# Nanobody substitutions against an ASCH domain-containing protein

The target is an ASCH domain-containing protein with the sequence: MWPRIDGLRSLALGTPGELRARLNSLVLAGAKTATAGLTDEYAEEGEELEHVGERLALVDDHDAPVGVVEVTGVDVVRFAEVPWDFARSEGEGDRSIEEWRAGHAAYWARVGTPVTDDSQIVCVRFRLVSARG

The starting binder is a nanobody, numbered sequentially along its chain: QVQLVESGGGLVQAGGSLRLSCAASRSIFHKSVVGWYRQAPGKQRELVADILGDVVTKYADSVKGRFTIARDNAKNTAYLQMNSLKPEDTAVYYCNAYDLFYGLFDLWGQGTQVTVSS

Modelled complex:
Amino acid sequence: MWPRIDGLRSLALGTPGELRARLNSLVLAGAKTATAGLTDEYAEEGEELEHVGERLALVDDHDAPVGVVEVTGVDVVRFAEVPWDFARSEGEGDRSIEEWRAGHAAYWARVGTPVTDDSQIVCVRFRLVSARG
Amino acid sequence: QVQLVESGGGLVQAGGSLRLSCAASRSIFHKSVVGWYRQAPGKQRELVADILGDVVTKYADSVKGRFTIARDNAKNTAYLQMNSLKPEDTAVYYCNAYDLFYGLFDLWGQGTQVTVSS
């Protein structure tokens, strides 16, 4: 199960280190309002999907909260069917859904969880509630 | 292959200004951490400034308030505006762009010389 920070489910973006720090900076700046996960990760951790209105603690590499976000939408879709408006909301600079898919396929292959067209993607949308620090 | 080319260096008097440009041969900056580095003779290369998306992520303490990093994705160009230049800013300035999210590239320009006379 993912850590709870002050009673909130943690949101740990990307992999530890520079990627997490910079993804957190995008959230704190308001540029990133969505994140994508794999249903297999939720199942492996014994976690249910987030729900609309749930608050999550955005964390650094030490599980220290750097902000709080509130979930505004949760969808599960096939990797091949992730919509562009979601991909754009991730704020990671993609200019098309094709660019988003190519990049995310490469990322998930690199971290040992490769995807296919039928892989189930958890599309979580959120807004920043507060920043800490 | 994508290439980065710096320009805008030169000789300038202390207190003067220069604007460095870094042009990419293809559209890559929209997905990059874009940084400017500098290396003075006998010193290690150091980060001057970097930016990811519209979020500037760092300025070196020695340049804060004097230098501004920016980019123009439509022109595939990144900029470093250098104001109130000092002799200690004399260095070769390098542009770097790398793909933080996917690890697909890490590109360096050849550098442009900036010389600040006292």

Every structure and binding outcome here is a computational prediction, not a laboratory measurement.

## The CDR3 tip and the helical surface

Problem 1. Classify predicted binding to the target as increased, decreased or unchanged with leucine in place of the binder's Tyr102, in CDR3.

Solution. Greatly increased. The tyrosine rests against the target's Gly103. Leucine instead meets Ala106 and Tyr107 on that helix, and its backbone hydrogen-bonds to Arg110. The smaller, branched side chain probably fits this surface more closely. This variant becomes the incumbent, the best design so far and the basis for the next round.

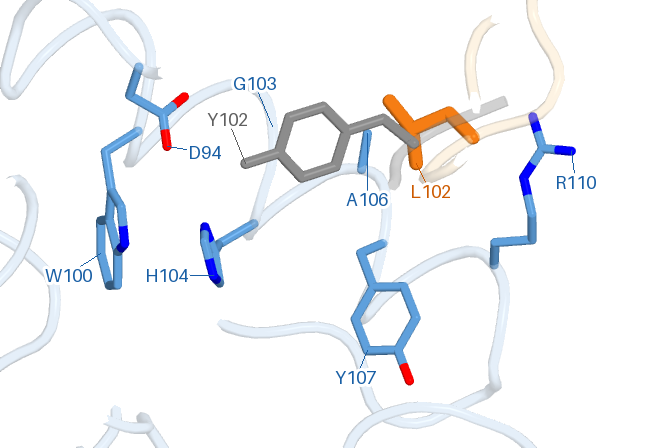
Leucine (orange, new) in place of Tyr102 (gray, old), with target residues (blue) including Gly103, Ala106, Tyr107 and Arg110. Dashes in these pictures mark polar contacts in a single prediction; the text goes by what most predictions agree on, which may be fewer bonds.

Problem 2. Does glutamine in place of Asp50, in the binder's CDR2, weaken or strengthen predicted binding?

Solution. It weakens it. Aspartate forms a salt bridge with the target's Arg22, while glutamine offers only a hydrogen bond. A neutral amide seems a poorer partner for this positive side chain than a carboxylate. Asp50 stays.

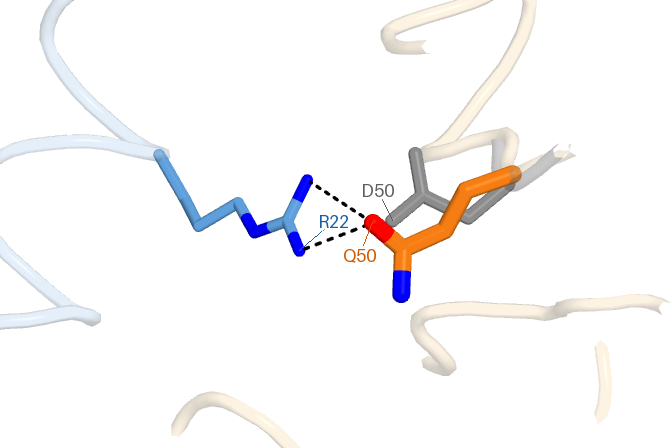
Glutamine in place of Asp50, beside the target's Arg22.

Problem 3. Is tryptophan in place of Val33, in the binder's CDR1, expected to disrupt association with the target?

Solution. Yes, severely. Valine lies against the target's Arg22, but the tryptophan variant cannot be placed on the target with confidence. Its large rings may crowd a space suited to a small side chain, though no reliable structure confirms this. Val33 stays.

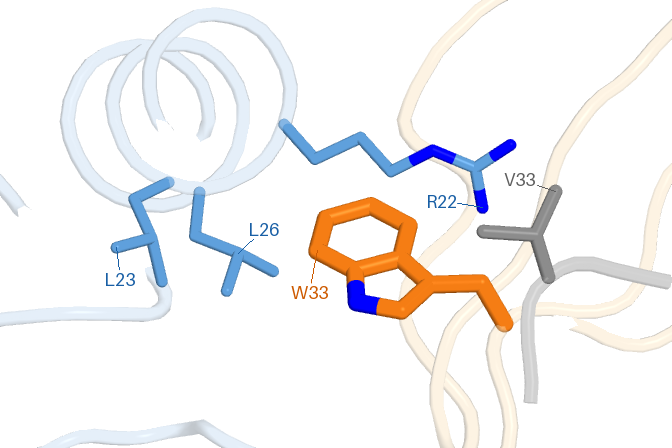
Tryptophan in place of Val33, with the target's Arg22, Leu23 and Leu26.

## CDR1 and the loop around Asp94

Problem 4. Tell me plainly whether methionine in place of the binder's Lys31 helps or harms predicted binding.

Solution. It harms it badly. Lysine lies along the target's Gly93, Asp94 and Glu99, forming a salt bridge with Asp94. Methionine only grazes Glu99. It is similarly long and flexible but uncharged, which suggests that this acidic patch needs a positive partner. The incumbent keeps Lys31.

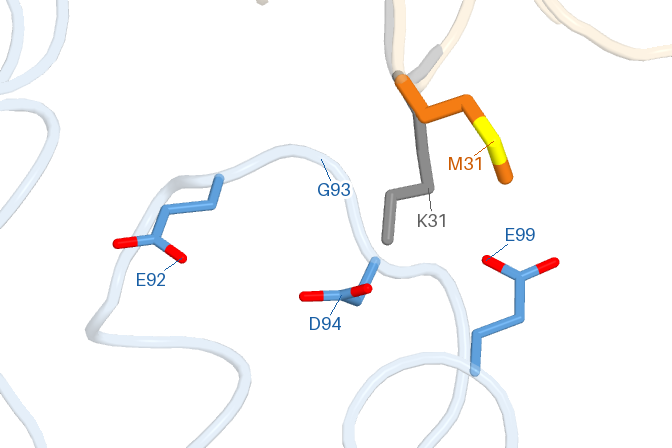
Methionine in place of Lys31, with the target's Glu92, Gly93, Asp94 and Glu99.

Problem 5. Is the variant with threonine in place of the binder's His30 predicted to strengthen or weaken binding?

Solution. It is predicted to weaken it. Histidine both touches and hydrogen-bonds to the target's Arg95 and Glu99. Threonine still touches Arg95 but makes neither bond. Although polar, it is probably too short to bridge the two residues as the histidine ring does. His30 stays.

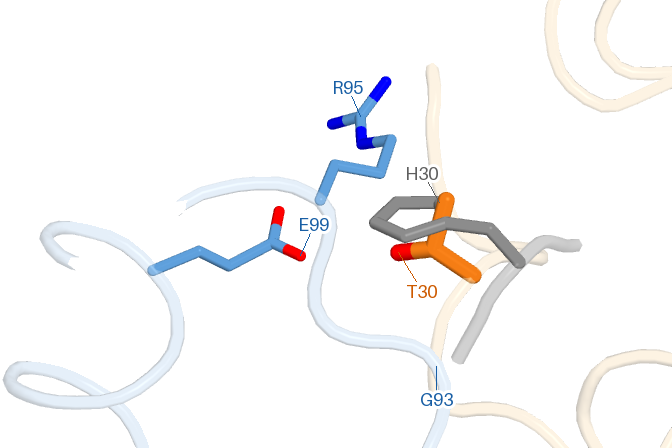
Threonine in place of His30, with the target's Gly93, Arg95 and Glu99.

## CDR3, CDR2 and the surface from Glu18 to Leu26

Problem 6. With phenylalanine in place of Tyr98, in the binder's CDR3, is predicted binding increased, decreased or unchanged?

Solution. Decreased. In the incumbent, tyrosine leans on the target's Glu18 and hydrogen-bonds to both Glu18 and Arg22. Phenylalanine merely brushes Arg22. The two side chains differ only by a hydroxyl, so that polar group probably ties the ring to its charged neighbours. Tyr98 stays.

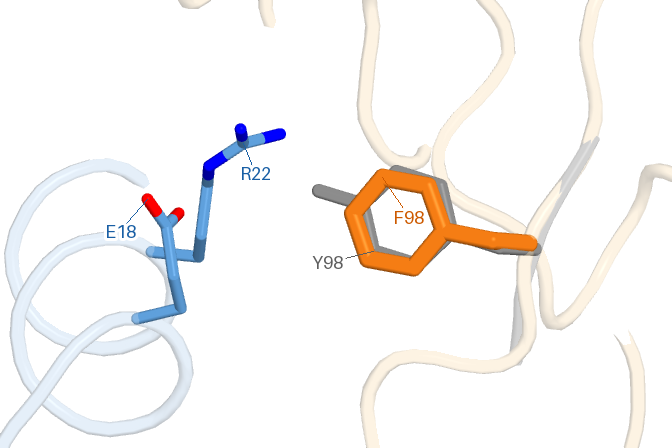
Phenylalanine in place of Tyr98, with the target's Glu18 and Arg22.

Problem 7. Does isoleucine in place of Gly53, in the binder's CDR2, weaken or strengthen modelled binding?

Solution. It strengthens it. Glycine has no consistent contact with the target, whereas isoleucine reaches the helix at Leu26 and the loop at Glu92 and Gly93. The added side chain appears to fill unused space between them, burying nonpolar surface. The new incumbent carries Leu102 and Ile53.

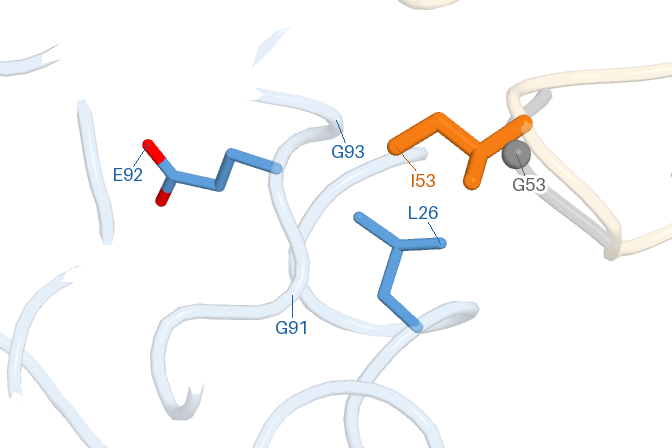
Isoleucine in place of Gly53, with the target's Leu26, Gly91, Glu92 and Gly93.

Problem 8. Is phenylalanine in place of the binder's Leu52 predicted to disrupt association?

Solution. No, it is predicted to promote it. Both side chains lie against the target's Arg22 and Leu26, so the contacts alone do not explain the gain. A broad ring may cover leucine better, and aromatic faces often pair well with arginine. Phe52 joins Leu102 and Ile53 in the incumbent.

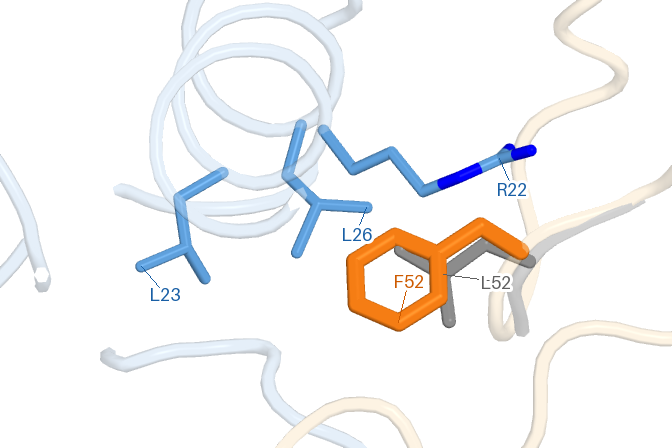
Phenylalanine in place of Leu52, with the target's Arg22, Leu23 and Leu26.

Problem 9. In plain terms, does arginine in place of the binder's Tyr98 help or harm predicted binding?

Solution. Neither, really. Tyrosine touches and hydrogen-bonds to the target's Glu18. Arginine forms a salt bridge there instead, but also brings positive charge close to the target's Arg22, and the two effects may cancel. Together with the phenylalanine round, this suggests that position 98 needs a polar partner for Glu18. Tyr98 stays.

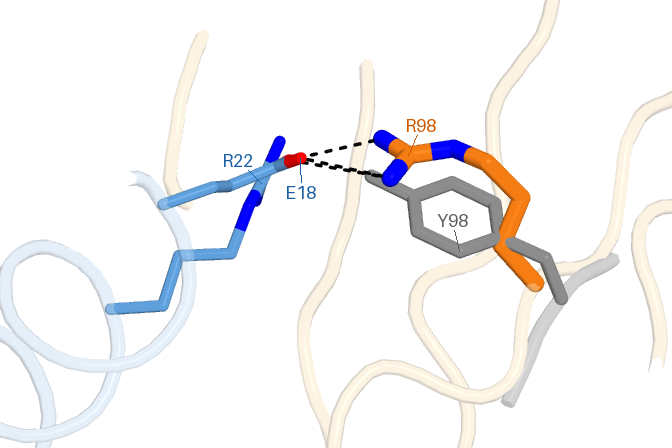
Arginine in place of Tyr98, with the target's Glu18 and Arg22.

## Along CDR2

Problem 10. Is the variant with proline in place of the binder's Ile53 predicted to strengthen or weaken binding?

Solution. It is predicted to weaken it sharply. In the current incumbent, isoleucine sits against the target's Glu92 and Gly93, while the proline variant yields no trustworthy arrangement of the complex. Proline restricts the backbone and lacks an amide hydrogen, so it may distort CDR2. Ile53 stays.

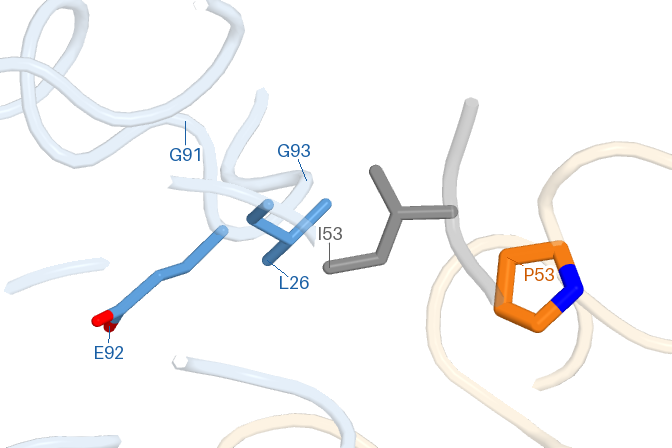
Proline in place of Ile53, with the target's Leu26, Gly91, Glu92 and Gly93.

Problem 11. Classify computed binding with alanine in place of the binder's Thr57 as increased, decreased or unchanged.

Solution. Essentially unchanged. Threonine hydrogen-bonds to the target's Arg22, and alanine makes no lasting contact. Elsewhere, the binder's Val55 shifts from the target's Ala29 to Ala31, and the binder's Val56 meets Ser25. The binder's Lys58 approaches the like-charged Arg22, while its Lys31 loses a hydrogen bond to the Glu92 backbone. Either the threonine's bond matters little or the new packing compensates. The incumbent keeps Thr57.

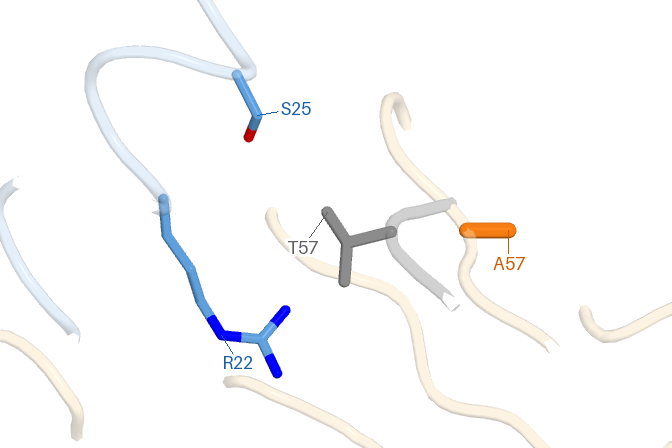
Alanine in place of Thr57, with the target's Arg22 and Ser25.

Problem 12. Does tyrosine in place of the binder's Ile53 weaken or strengthen predicted binding?

Solution. It weakens it. Isoleucine touches the target's Glu92 and Gly93, whereas tyrosine keeps Glu92 but trades Gly93 for Leu26. The binder's Lys58 also nears Arg22, although it does so without a net penalty in the previous round. A compact, branched side chain probably fits beside the target's loop better than a long aromatic one. Ile53 stays.

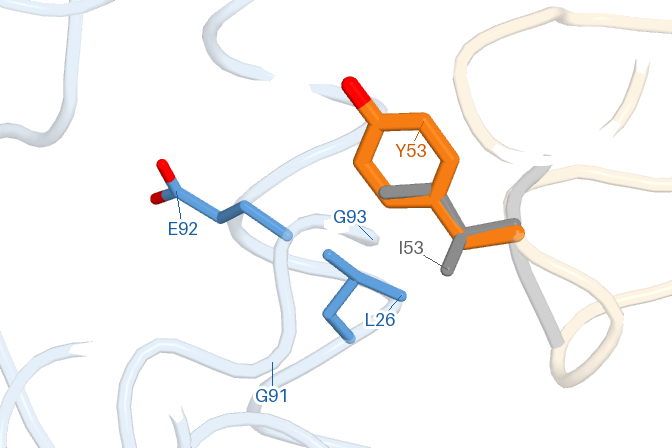
Tyrosine in place of Ile53, with the target's Leu26, Gly91, Glu92 and Gly93.

Problem 13. Is glycine in place of the binder's Val55 expected to disrupt association?

Solution. Yes, severely. Valine covers the target's Leu26 and Ala29, a nonpolar patch on the helix. With glycine, the binder's position on the target becomes uncertain. Lost hydrophobic contact and a more flexible CDR2 are both plausible causes. Val55 stays.

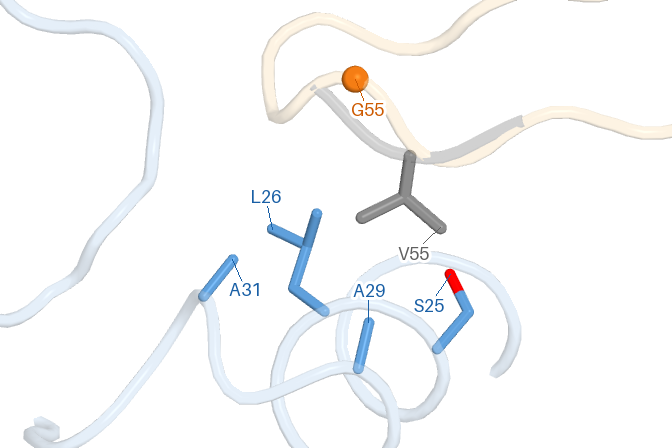
Glycine in place of Val55, laid onto the incumbent's pose, with the target's Ser25, Leu26, Ala29 and Ala31.

## The binder's contacts with Arg22 and Arg110

Problem 14. Tell me plainly whether valine in place of the binder's Phe52 helps or harms modelled binding.

Solution. It harms it. Valine still touches the target's Arg22 and Leu26, but its neighbours rearrange. The binder's Val33 loses Arg22 and its Ile53 loses Gly93, while its Val55 moves from Ala29 to Ala31 and its Val56 gains Ser25 and Leu26. The smaller side chain probably underfills the site, letting the surrounding residues shift. Phe52 stays.

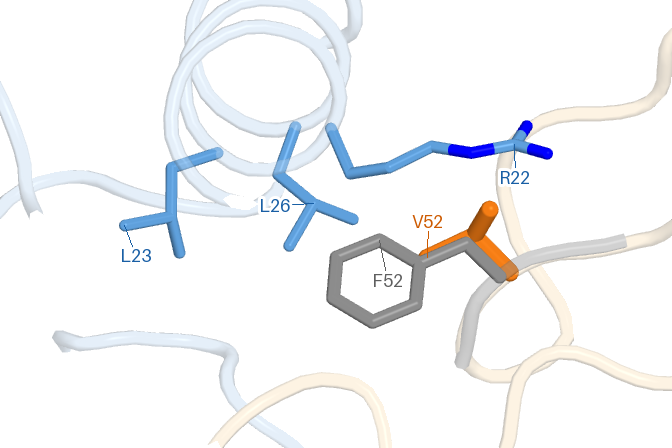
Valine in place of Phe52, with the target's Arg22, Leu23 and Leu26.

Problem 15. Is the variant with glutamine in place of the binder's Phe52 predicted to strengthen or weaken binding?

Solution. It is predicted to weaken it greatly. Glutamine keeps the contacts with the target's Arg22 and Leu26 and adds hydrogen bonds to Arg22, including its backbone. The binder's Tyr98 also gains a bond to Arg22, while its Lys31 loses the one to the Glu92 backbone. The extra bonds probably cannot repay the cost of stripping water from an amide and losing the ring. Taken together, the variants at 52 suggest that a large nonpolar surface matters most. Phe52 stays.

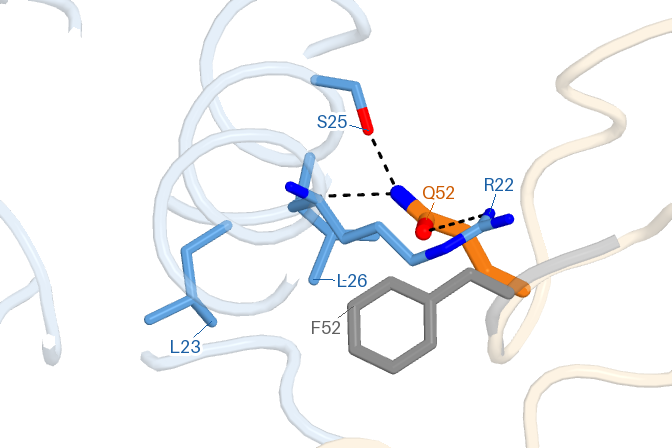
Glutamine in place of Phe52, with the target's Arg22, Leu23, Ser25 and Leu26.

Problem 16. With tyrosine in place of the binder's Gly103, in CDR3, is predicted binding increased, decreased or unchanged?

Solution. About unchanged. Glycine only skims the target's Arg110, whereas tyrosine rests against it. The added contact may be too exposed to contribute much. The incumbent keeps its glycine.

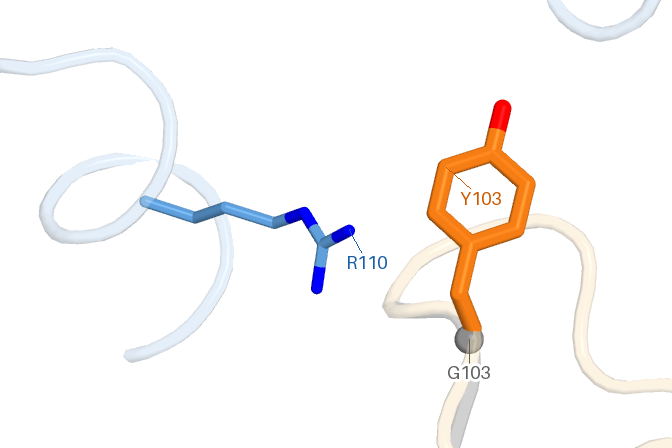
Tyrosine in place of the binder's Gly103, beside the target's Arg110.

## The whole interface

The best design overall carries phenylalanine in place of Leu52, isoleucine in place of Gly53 and leucine in place of Tyr102. It is predicted to bind far better than the starting nanobody, with a confidently modelled interface.

Its sequence is: QVQLVESGGGLVQAGGSLRLSCAASRSIFHKSVVGWYRQAPGKQRELVADIFIDVVTKYADSVKGRFTIARDNAKNTAYLQMNSLKPEDTAVYYCNAYDLFLGLFDLWGQGTQVTVSS

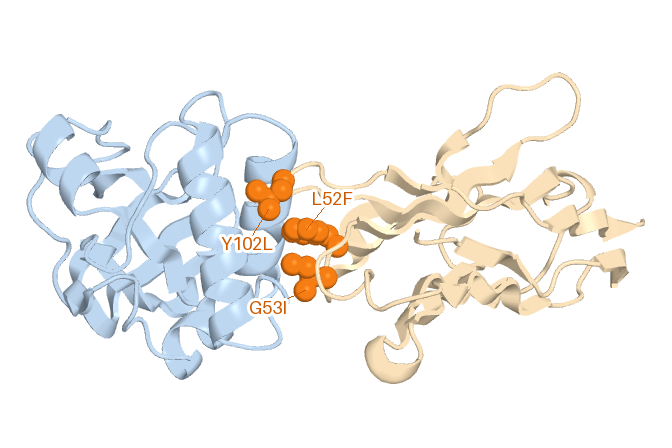
The whole final complex, with the target pale blue, the binder pale orange and the side chains that differ from the start as orange spheres.

The predictions favor well-fitted nonpolar side chains against the target's helices and neighbouring loop. On the binder, that means an aromatic ring at 52 over Arg22 and Leu26, isoleucine at 53 beside Glu92 and Gly93, and valine at 55 on Leu26 and Ala29. It also means a small residue at 33 against Arg22, and leucine at 102 against Ala106 and Tyr107. The binder's Leu100 and Phe101 cover the area around the target's Leu19, and its Ser27 hydrogen-bonds to Arg95, but these three are untested.

The target's charged residues call for matched partners on the binder: Asp50 for Arg22, Lys31 for Asp94, His30 for Arg95 and Glu99, and a polar group at 98 for Glu18. Binder positions 57 and 103 tolerate the one substitution tried at each.

The predictions argue against removing those charges or polar groups, putting great bulk at 33, placing proline or tyrosine at 53, and stripping the side chain from 55. They also disfavor a small or polar residue at 52, even one that adds hydrogen bonds.